Changing a minibinder against a Gemella phage protein

The surface this binder covers is a mostly helical face of an HK97 gp10 family phage protein from Gemella, bordered by strands and loops. The binder is an 89-residue helical miniprotein.

Target: MSNIISIGISDFGLQEYLETYPLKVHIIADKAAYKAAKEGRALLLVTSPVKSGRYARGWSVRNNTTVASGIEYVVHNKNSPYSVHLLEDGHEMFIRGVYTGKRVAGIPHFEKAKEKAGDLFEQYFDDGLRSLD

Starting binder: MSEIEKELKKYKKKAKELKKKIEELKKERKDEDDYFEEDQLIRLLRIIIEILESLIKNGSSEKKKKRILNRLKEYIKILEEEYEKLKKR

The predicted pose of the binder on its target:
């Protein structure tokens, strides 16, 4: 179970990719992945649970693309990285370390954004490819 | 110095000069979203320069060096075109 959304093409490194595939396809995929990641983040900003607002404001896009690894954009929560699935799925309530007998209900936000970002990447990549002559 | 070595160094220089131009253009941008495309091109040029440096230093056959160089020339031309589009933005 992952606390991040990873978008891109990471089958092999960029050097190997550039030696094998057309550069214009790489440029299109990179833009599509970036745009999808930004929009996934935007969805998370508005759908995340809000108490103080710190969690919701924590969503950030990081470019993990390296020479060795293909295109990768990561959407992650820099303020509360380990709370994502607790908030998504819910958790047991403790006060002063003692279980209260109550469960805090989850607020779905993360898995929907992950699915949407994946769909958007495919859409934007396909759109970019159709513009090639 | 052989013809292939001269060409490898020529294109390494061209790639470095283009990268520098794009880095200067990036400094003129005020918003992180405004320079995403500059960052994209800079990353690609860094990789191209690394490949060229590797070809200059390694013992690969002249035929292999020419094949890879011809592909990198094509890439540099495309990236020059992308740079010109960004200048107009």
């Amino acid at each position: 179970m992952s606390n991040i959304i990873s978008i891109g093409i990471s089958d092999f490194g960029l050097q190997e990719y550039l030696e094998t595939y057309p550069l214009k396809v790489h440029i299109i995929a990179d833009k599509a992945a970036y745009k999808a990641a930004k929009e996934g983040r935007a969805l998370l900003l508005v759908t995340s649970p809000v108490k103080s607002g710190r969690y919701a404001r924590g969503w950030s896009v990081r470019n993990n693309t390296t020479v060795a690894s293909g295109i990768e954009y990561v959407v992650h929560n820099k303020n509360s990285p380990y709370s994502v699935h607790l908030l998504e799925d819910g958790h047991e309530m403790f006060i002063r370390g003692v279980y209260t007998g109550k469960r805090v209900a989850g607020i779905p936000h993360f898995e929907k954004a992950k699915e949407k970002a994946g769909d958007l990447f495919e859409q934007y990549f396909d759109d970019g490819l159709r513009s090639l002559d | 110095m052989s013809e292939i070595e001269k060409e490898l160094k020529k294109y390494k220089k061209k790639a470095k000069e283009l990268k520098k131009k794009i880095e200067e253009l990036k400094k003129e941008r005020k918003d992180e979203d405004d320079y995403f495309e500059e960052d994209q091109l800079i990353r690609l040029l860094r990789i191209i320069i690394e490949i060229l440096e590797s070809l200059i230093k390694n013992g690969s056959s002249e035929k292999k060096k020419k094949r890879i160089l011809n592909r990198l020339k094509e890439y540099i031309k495309i990236l020059e075109e992308e740079y010109e589009k960004l200048k107009k933005r």

All structures and binding outcomes here are computed predictions, not laboratory measurements. Each mutant makes one change to the incumbent, the best design so far. At first that is the starting binder, which cannot be reliably placed on the target.

1. Problem: What does F36M, in the binder's second helix, do? Solution: Predicted affinity is lower. A flexible chain replaces a rigid aromatic ring, but neither design docks convincingly, so contacts cannot explain the drop.

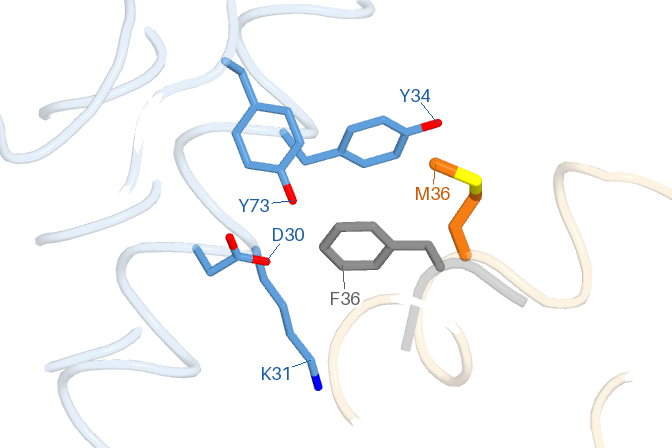
F36M near target Asp30, Lys31, Tyr34 and Tyr73; close-ups show the old side chain gray, the new one orange and target residues blue. Only one of the repeated predictions is pictured each time, with dashes for its possible hydrogen bonds; the text follows the consensus of the predictions, so the two can differ.

2. Problem: How does Q40L, a turn further along, compare? Solution: Predicted affinity is about the same. Leucine gives up glutamine's hydrogen-bonding amide while keeping similar bulk. Placement remains uncertain, and the start stays the incumbent.

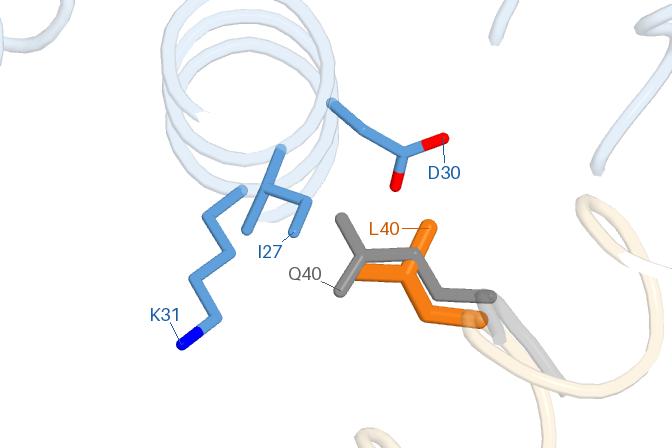
Q40L with target Ile27, Asp30 and Lys31.

3. Problem: What follows from R71Y, in the third helix? Solution: The mutant has lower predicted affinity. A long, positive side chain becomes a neutral ring, but without a dependable complex for either design, the cause is unknown.

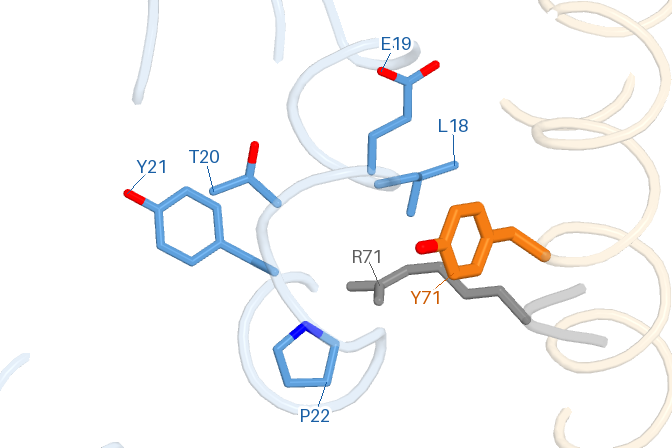
R71Y beside target residues Leu18 to Pro22.

4. Problem: What happens with Q40A? Solution: Predicted affinity falls. Since leucine is tolerated here and alanine is not, side-chain bulk may matter, though neither structure is trustworthy enough to show why.

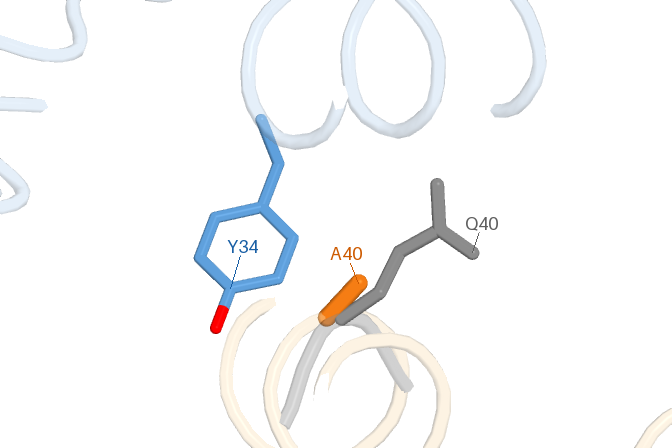
Q40A near target Tyr34, with the two binders superimposed.

5. Problem: How does F36I fare? Solution: It is lower in predicted affinity, and still has no settled placement. With methionine also falling short, hydrophobicity alone seems insufficient to replace phenylalanine.

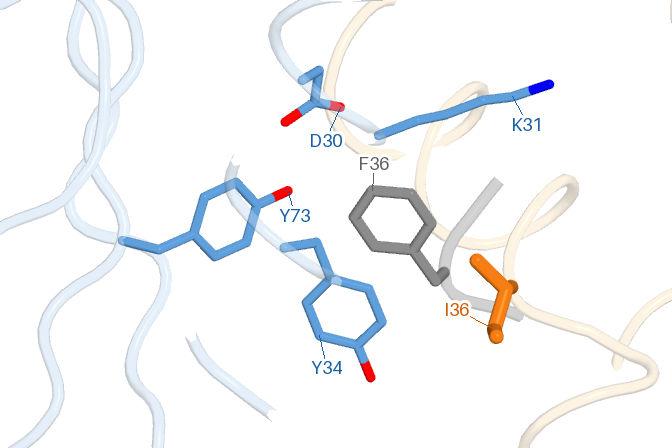
F36I with target Asp30, Lys31, Tyr34 and Tyr73.

6. Problem: What is the effect of L44I, in the second helix? Solution: Predicted affinity hardly moves. The two side chains differ only in branching, and docking is uncertain with either. Leucine stays.

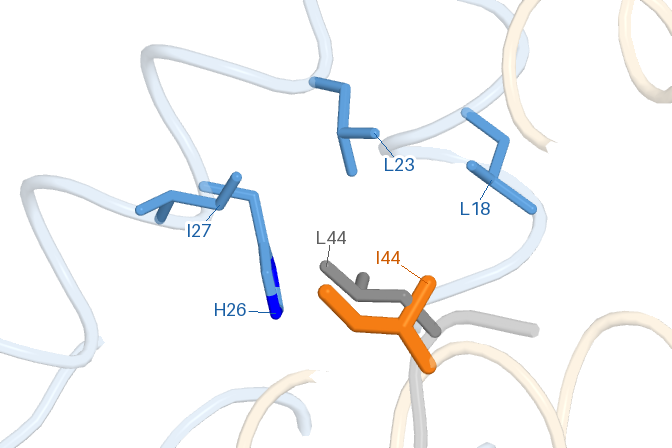
L44I among target Leu18, Leu23, His26 and Ile27.

7. Problem: What does L45S, at the next position, do? Solution: Predicted affinity is higher, and this mutant becomes the incumbent. The binder now takes a definite position on the target, yet Ser45 makes no consistent contact with it. The benefit is presumably indirect, perhaps through how the binder's helices fit together.

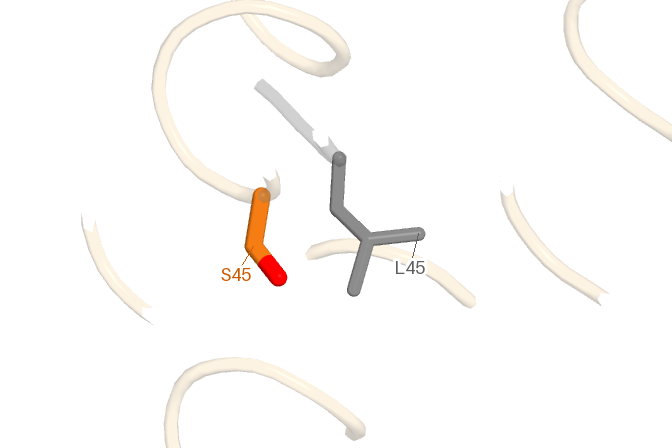
L45S, with no target residue close enough to draw.

8. Problem: How does the charge reversal E50R, in the second helix, turn out? Solution: Predicted affinity drops. Glu50 only grazes target Val67, but with arginine the binder loses its reliable placement. So light a contact does not explain the result.

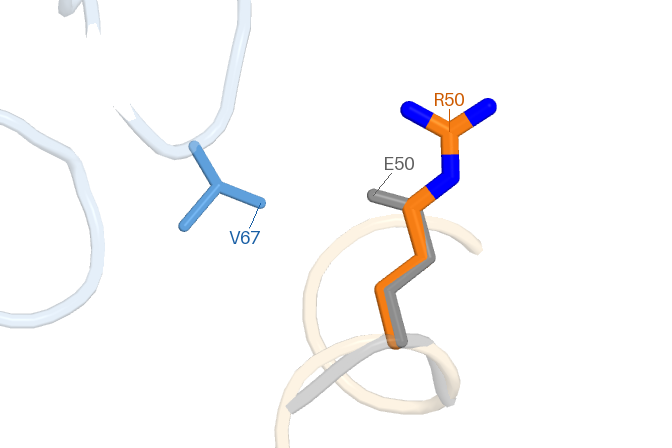
E50R near target Val67, with the two binders superimposed.

9. Problem: What comes of R67N, in the third helix? Solution: Predicted affinity is essentially unchanged. Binder Arg67 forms a salt bridge with target Glu19, whereas the short, neutral asparagine has no lasting target contact. Binder Arg71 also loses its hydrogen bond to the backbone of target Tyr21. Both interactions appear dispensable, but the change is not kept.

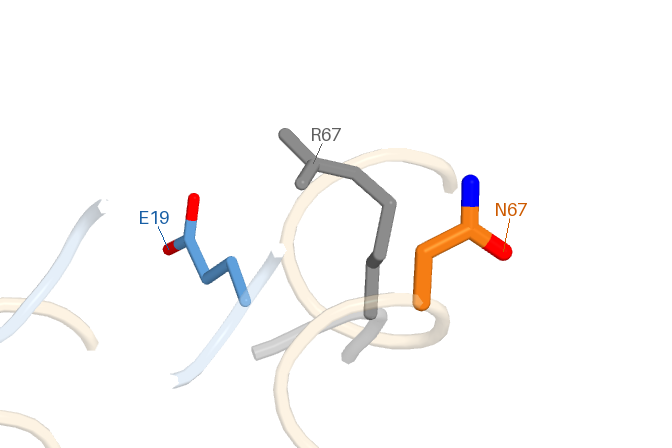
R67N with target Glu19.

10. Problem: What does R43K, in the second helix, do? Solution: Predicted affinity is far lower. Arg43 makes a salt bridge with target Asp30, hydrogen-bonds to target Tyr73 and lies against target Asn63 and Thr65. With lysine, the complex is no longer well defined. Charge is preserved, so the site probably needs arginine's broad guanidinium group, which can serve several partners at once.

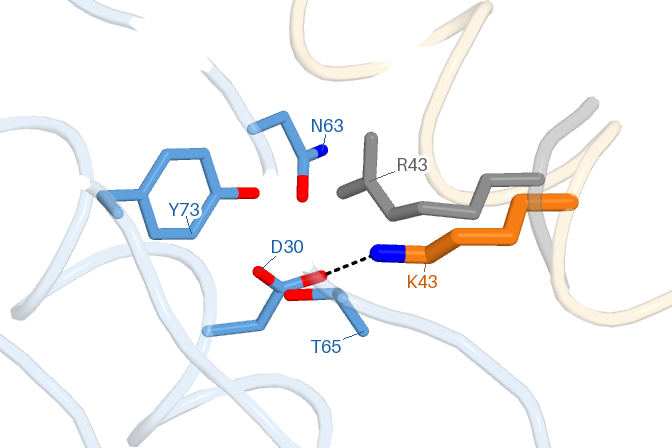
R43K with target Asp30, Asn63, Thr65 and Tyr73.

11. Problem: How does R71Q compare? Solution: Predicted affinity holds about level. Arg71 hydrogen-bonds to the target backbone at Leu18 and Tyr21. Glutamine keeps the Leu18 bond and rests against that residue, while binder Ile51 loses touch with target Gln15. A flexible hydrogen-bond donor may be enough here, which would also fit tyrosine's earlier decline. Arginine stays.

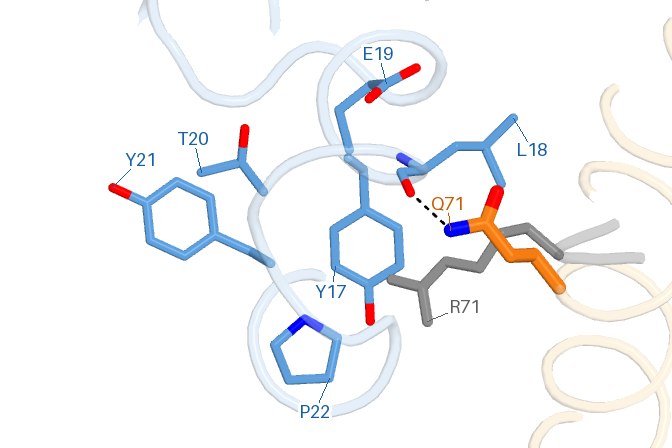
R71Q beside target residues Tyr17 to Pro22.

12. Problem: What follows from Y75N, a turn further along the third helix? Solution: Predicted affinity is far higher, making this mutant the incumbent. Tyr75 hydrogen-bonds to the target backbone at Leu18 and Tyr21 and leans on target Leu18 and Leu23. Asn75 keeps those bonds and the Leu23 contact, and adds a bond to the Leu23 backbone. Binder Leu44 now reaches target Leu14 and Leu18, and binder Ile47 reaches Leu18, although binder Arg71 loses its bonds to Leu18 and Tyr21. A compact amide can both donate and accept hydrogen bonds, and removing the ring probably makes room for the second helix to close on the target's leucines.

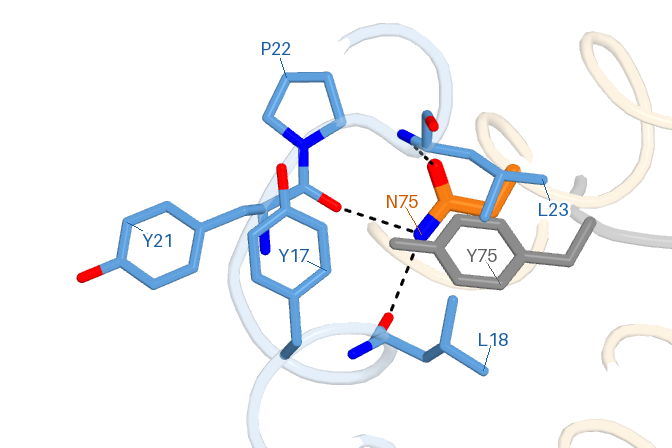
Y75N with target Tyr17, Leu18, Tyr21, Pro22 and Leu23.

13. Problem: What does K30E, in a binder loop, do? Solution: It makes little difference to predicted affinity. Neither side chain engages the target steadily, which likely explains why reversing the charge matters so little. The incumbent stands.

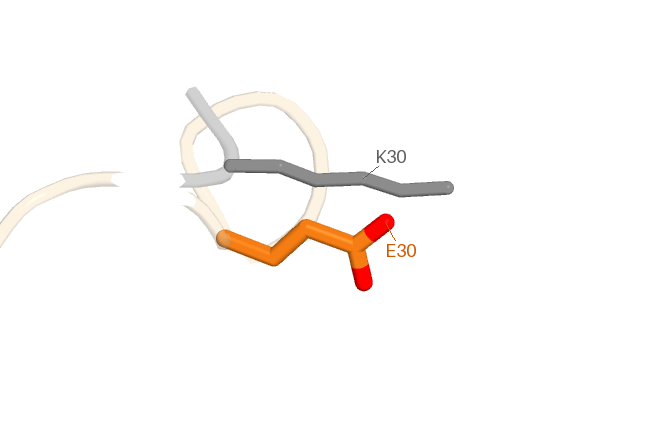
K30E, with no target residue within drawing range.

14. Problem: How does I47Y, in the second helix, fare? Solution: Predicted affinity goes down. Ile47 sits against target Leu14, Leu18 and Val67. Tyrosine keeps these partners, touches target Thr66 and hydrogen-bonds to the backbone of target Thr65. Binder Ile51 and Ile78 gain contact with target Leu18 and Pro22, respectively, but binder Leu44 loses Leu18. The ring may disturb a close hydrophobic fit that the added contacts cannot make up for.

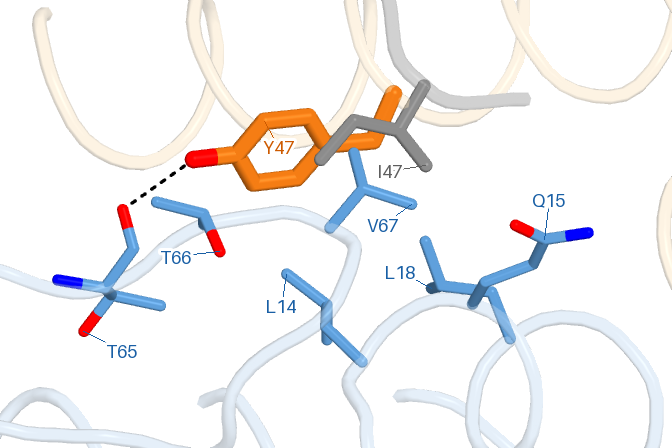
I47Y with target Leu14, Gln15, Leu18, Thr65, Thr66 and Val67.

15. Problem: What is the effect of F36V? Solution: The mutant is far lower in predicted affinity. Phe36 spans target Asp30, Lys31 and Tyr34, while valine touches target Tyr34 and Tyr73 instead. Salt bridges from binder Asp34 and Glu37 to target Lys38 and Lys31 disappear, as does binder Gln40's hydrogen bond to the backbone of target Ile27. New contacts, including a salt bridge from binder Glu82 to target Lys31, do not compensate. Taken with methionine and isoleucine, this suggests that the broad ring holds its polar neighbors in position.

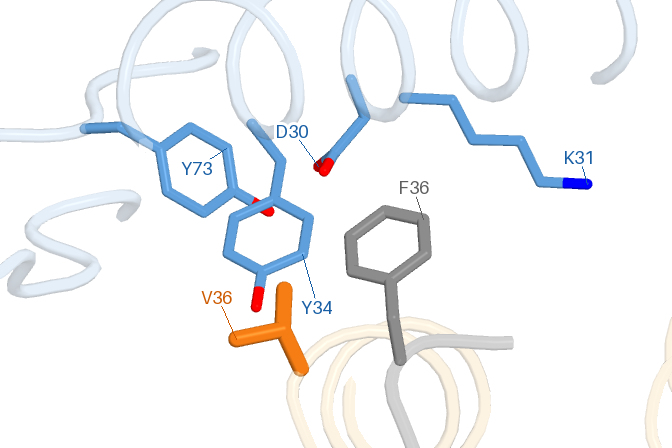
F36V with target Asp30, Lys31, Tyr34 and Tyr73.

16. Problem: What comes of I78A, in the third helix? Solution: Predicted affinity rises, and the mutant takes over as incumbent. Alanine touches target Leu23 and Lys24, just as isoleucine does. Binder Glu81 gains a salt bridge with target Lys24, binder Phe36 reaches target Tyr73, and binder Gln40 settles against target Asp30, though binder Leu44 loses target Leu14. The small, helix-favoring residue plausibly allows a closer approach.

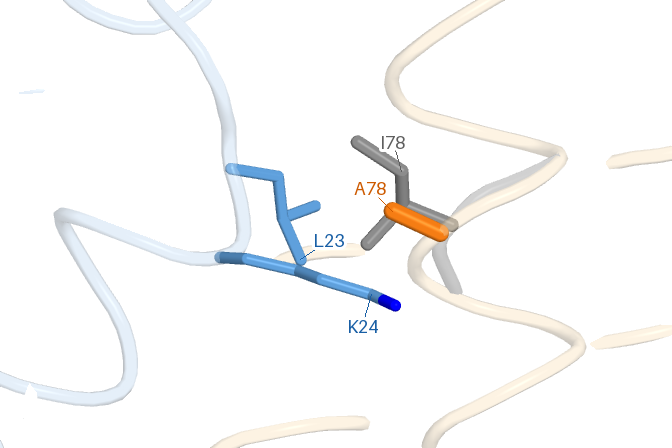
I78A with target Leu23 and Lys24.

17. Problem: What does I68V, earlier in that helix, do? Solution: Predicted affinity stays much the same. Both side chains rest on target Glu19, so isoleucine's extra carbon seems unimportant. Binder Leu44 regains target Leu14 without evident benefit, and the change is not kept.

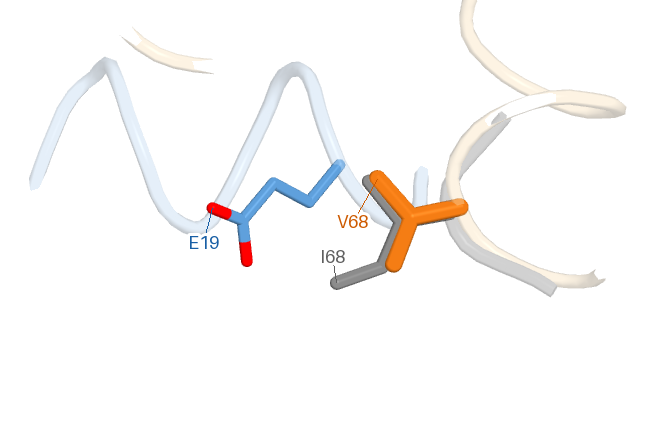
I68V with target Glu19.

The best design carries L45S, Y75N and I78A. Its modelled interface is well defined, and its predicted affinity is far higher than the start's.

Final binder: MSEIEKELKKYKKKAKELKKKIEELKKERKDEDDYFEEDQLIRLSRIIIEILESLIKNGSSEKKKKRILNRLKENIKALEEEYEKLKKR

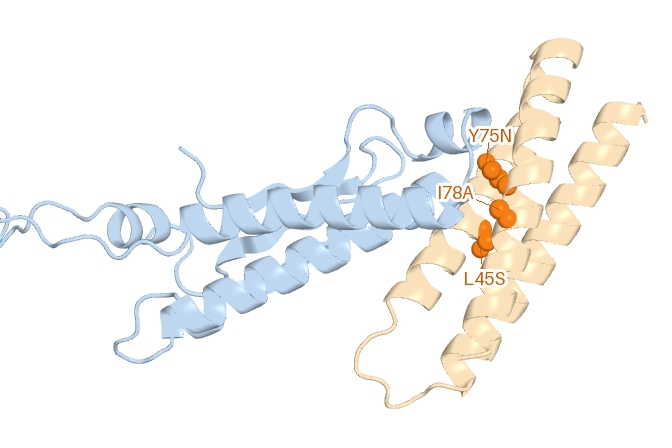
The final complex, with the target pale blue, the binder pale orange and side chains that differ from the start as orange spheres.

The predictions favor a binder that covers the target's hydrophobic patch of Leu14, Leu18, Leu23 and Ile27 with aliphatic side chains, here binder Leu44 and Ile47, supported by Leu79. Beside them, binder position 75 suits a compact amide that bonds to the target backbone at Leu18, Tyr21 and Leu23, and position 78 suits a small residue facing target Leu23 and Lys24.

Around target Asp30, the predictions favor phenylalanine at binder position 36, arginine at 43 and more bulk than alanine at 40. Binder Asp34, Glu37 and Glu81 pair with target Lys38, Lys31 and Lys24, although none is changed directly to test its worth. Serine is preferred to leucine at binder position 45, apparently indirectly, while positions 30, 67 and 68 tolerate the changes tried.

The binder changes to avoid, by these predictions, are methionine, isoleucine or valine at 36, alanine at 40, lysine at 43, arginine at 50, and tyrosine at 47, 71 or 75. On this surface, fit appears to matter more than added bulk or added contacts.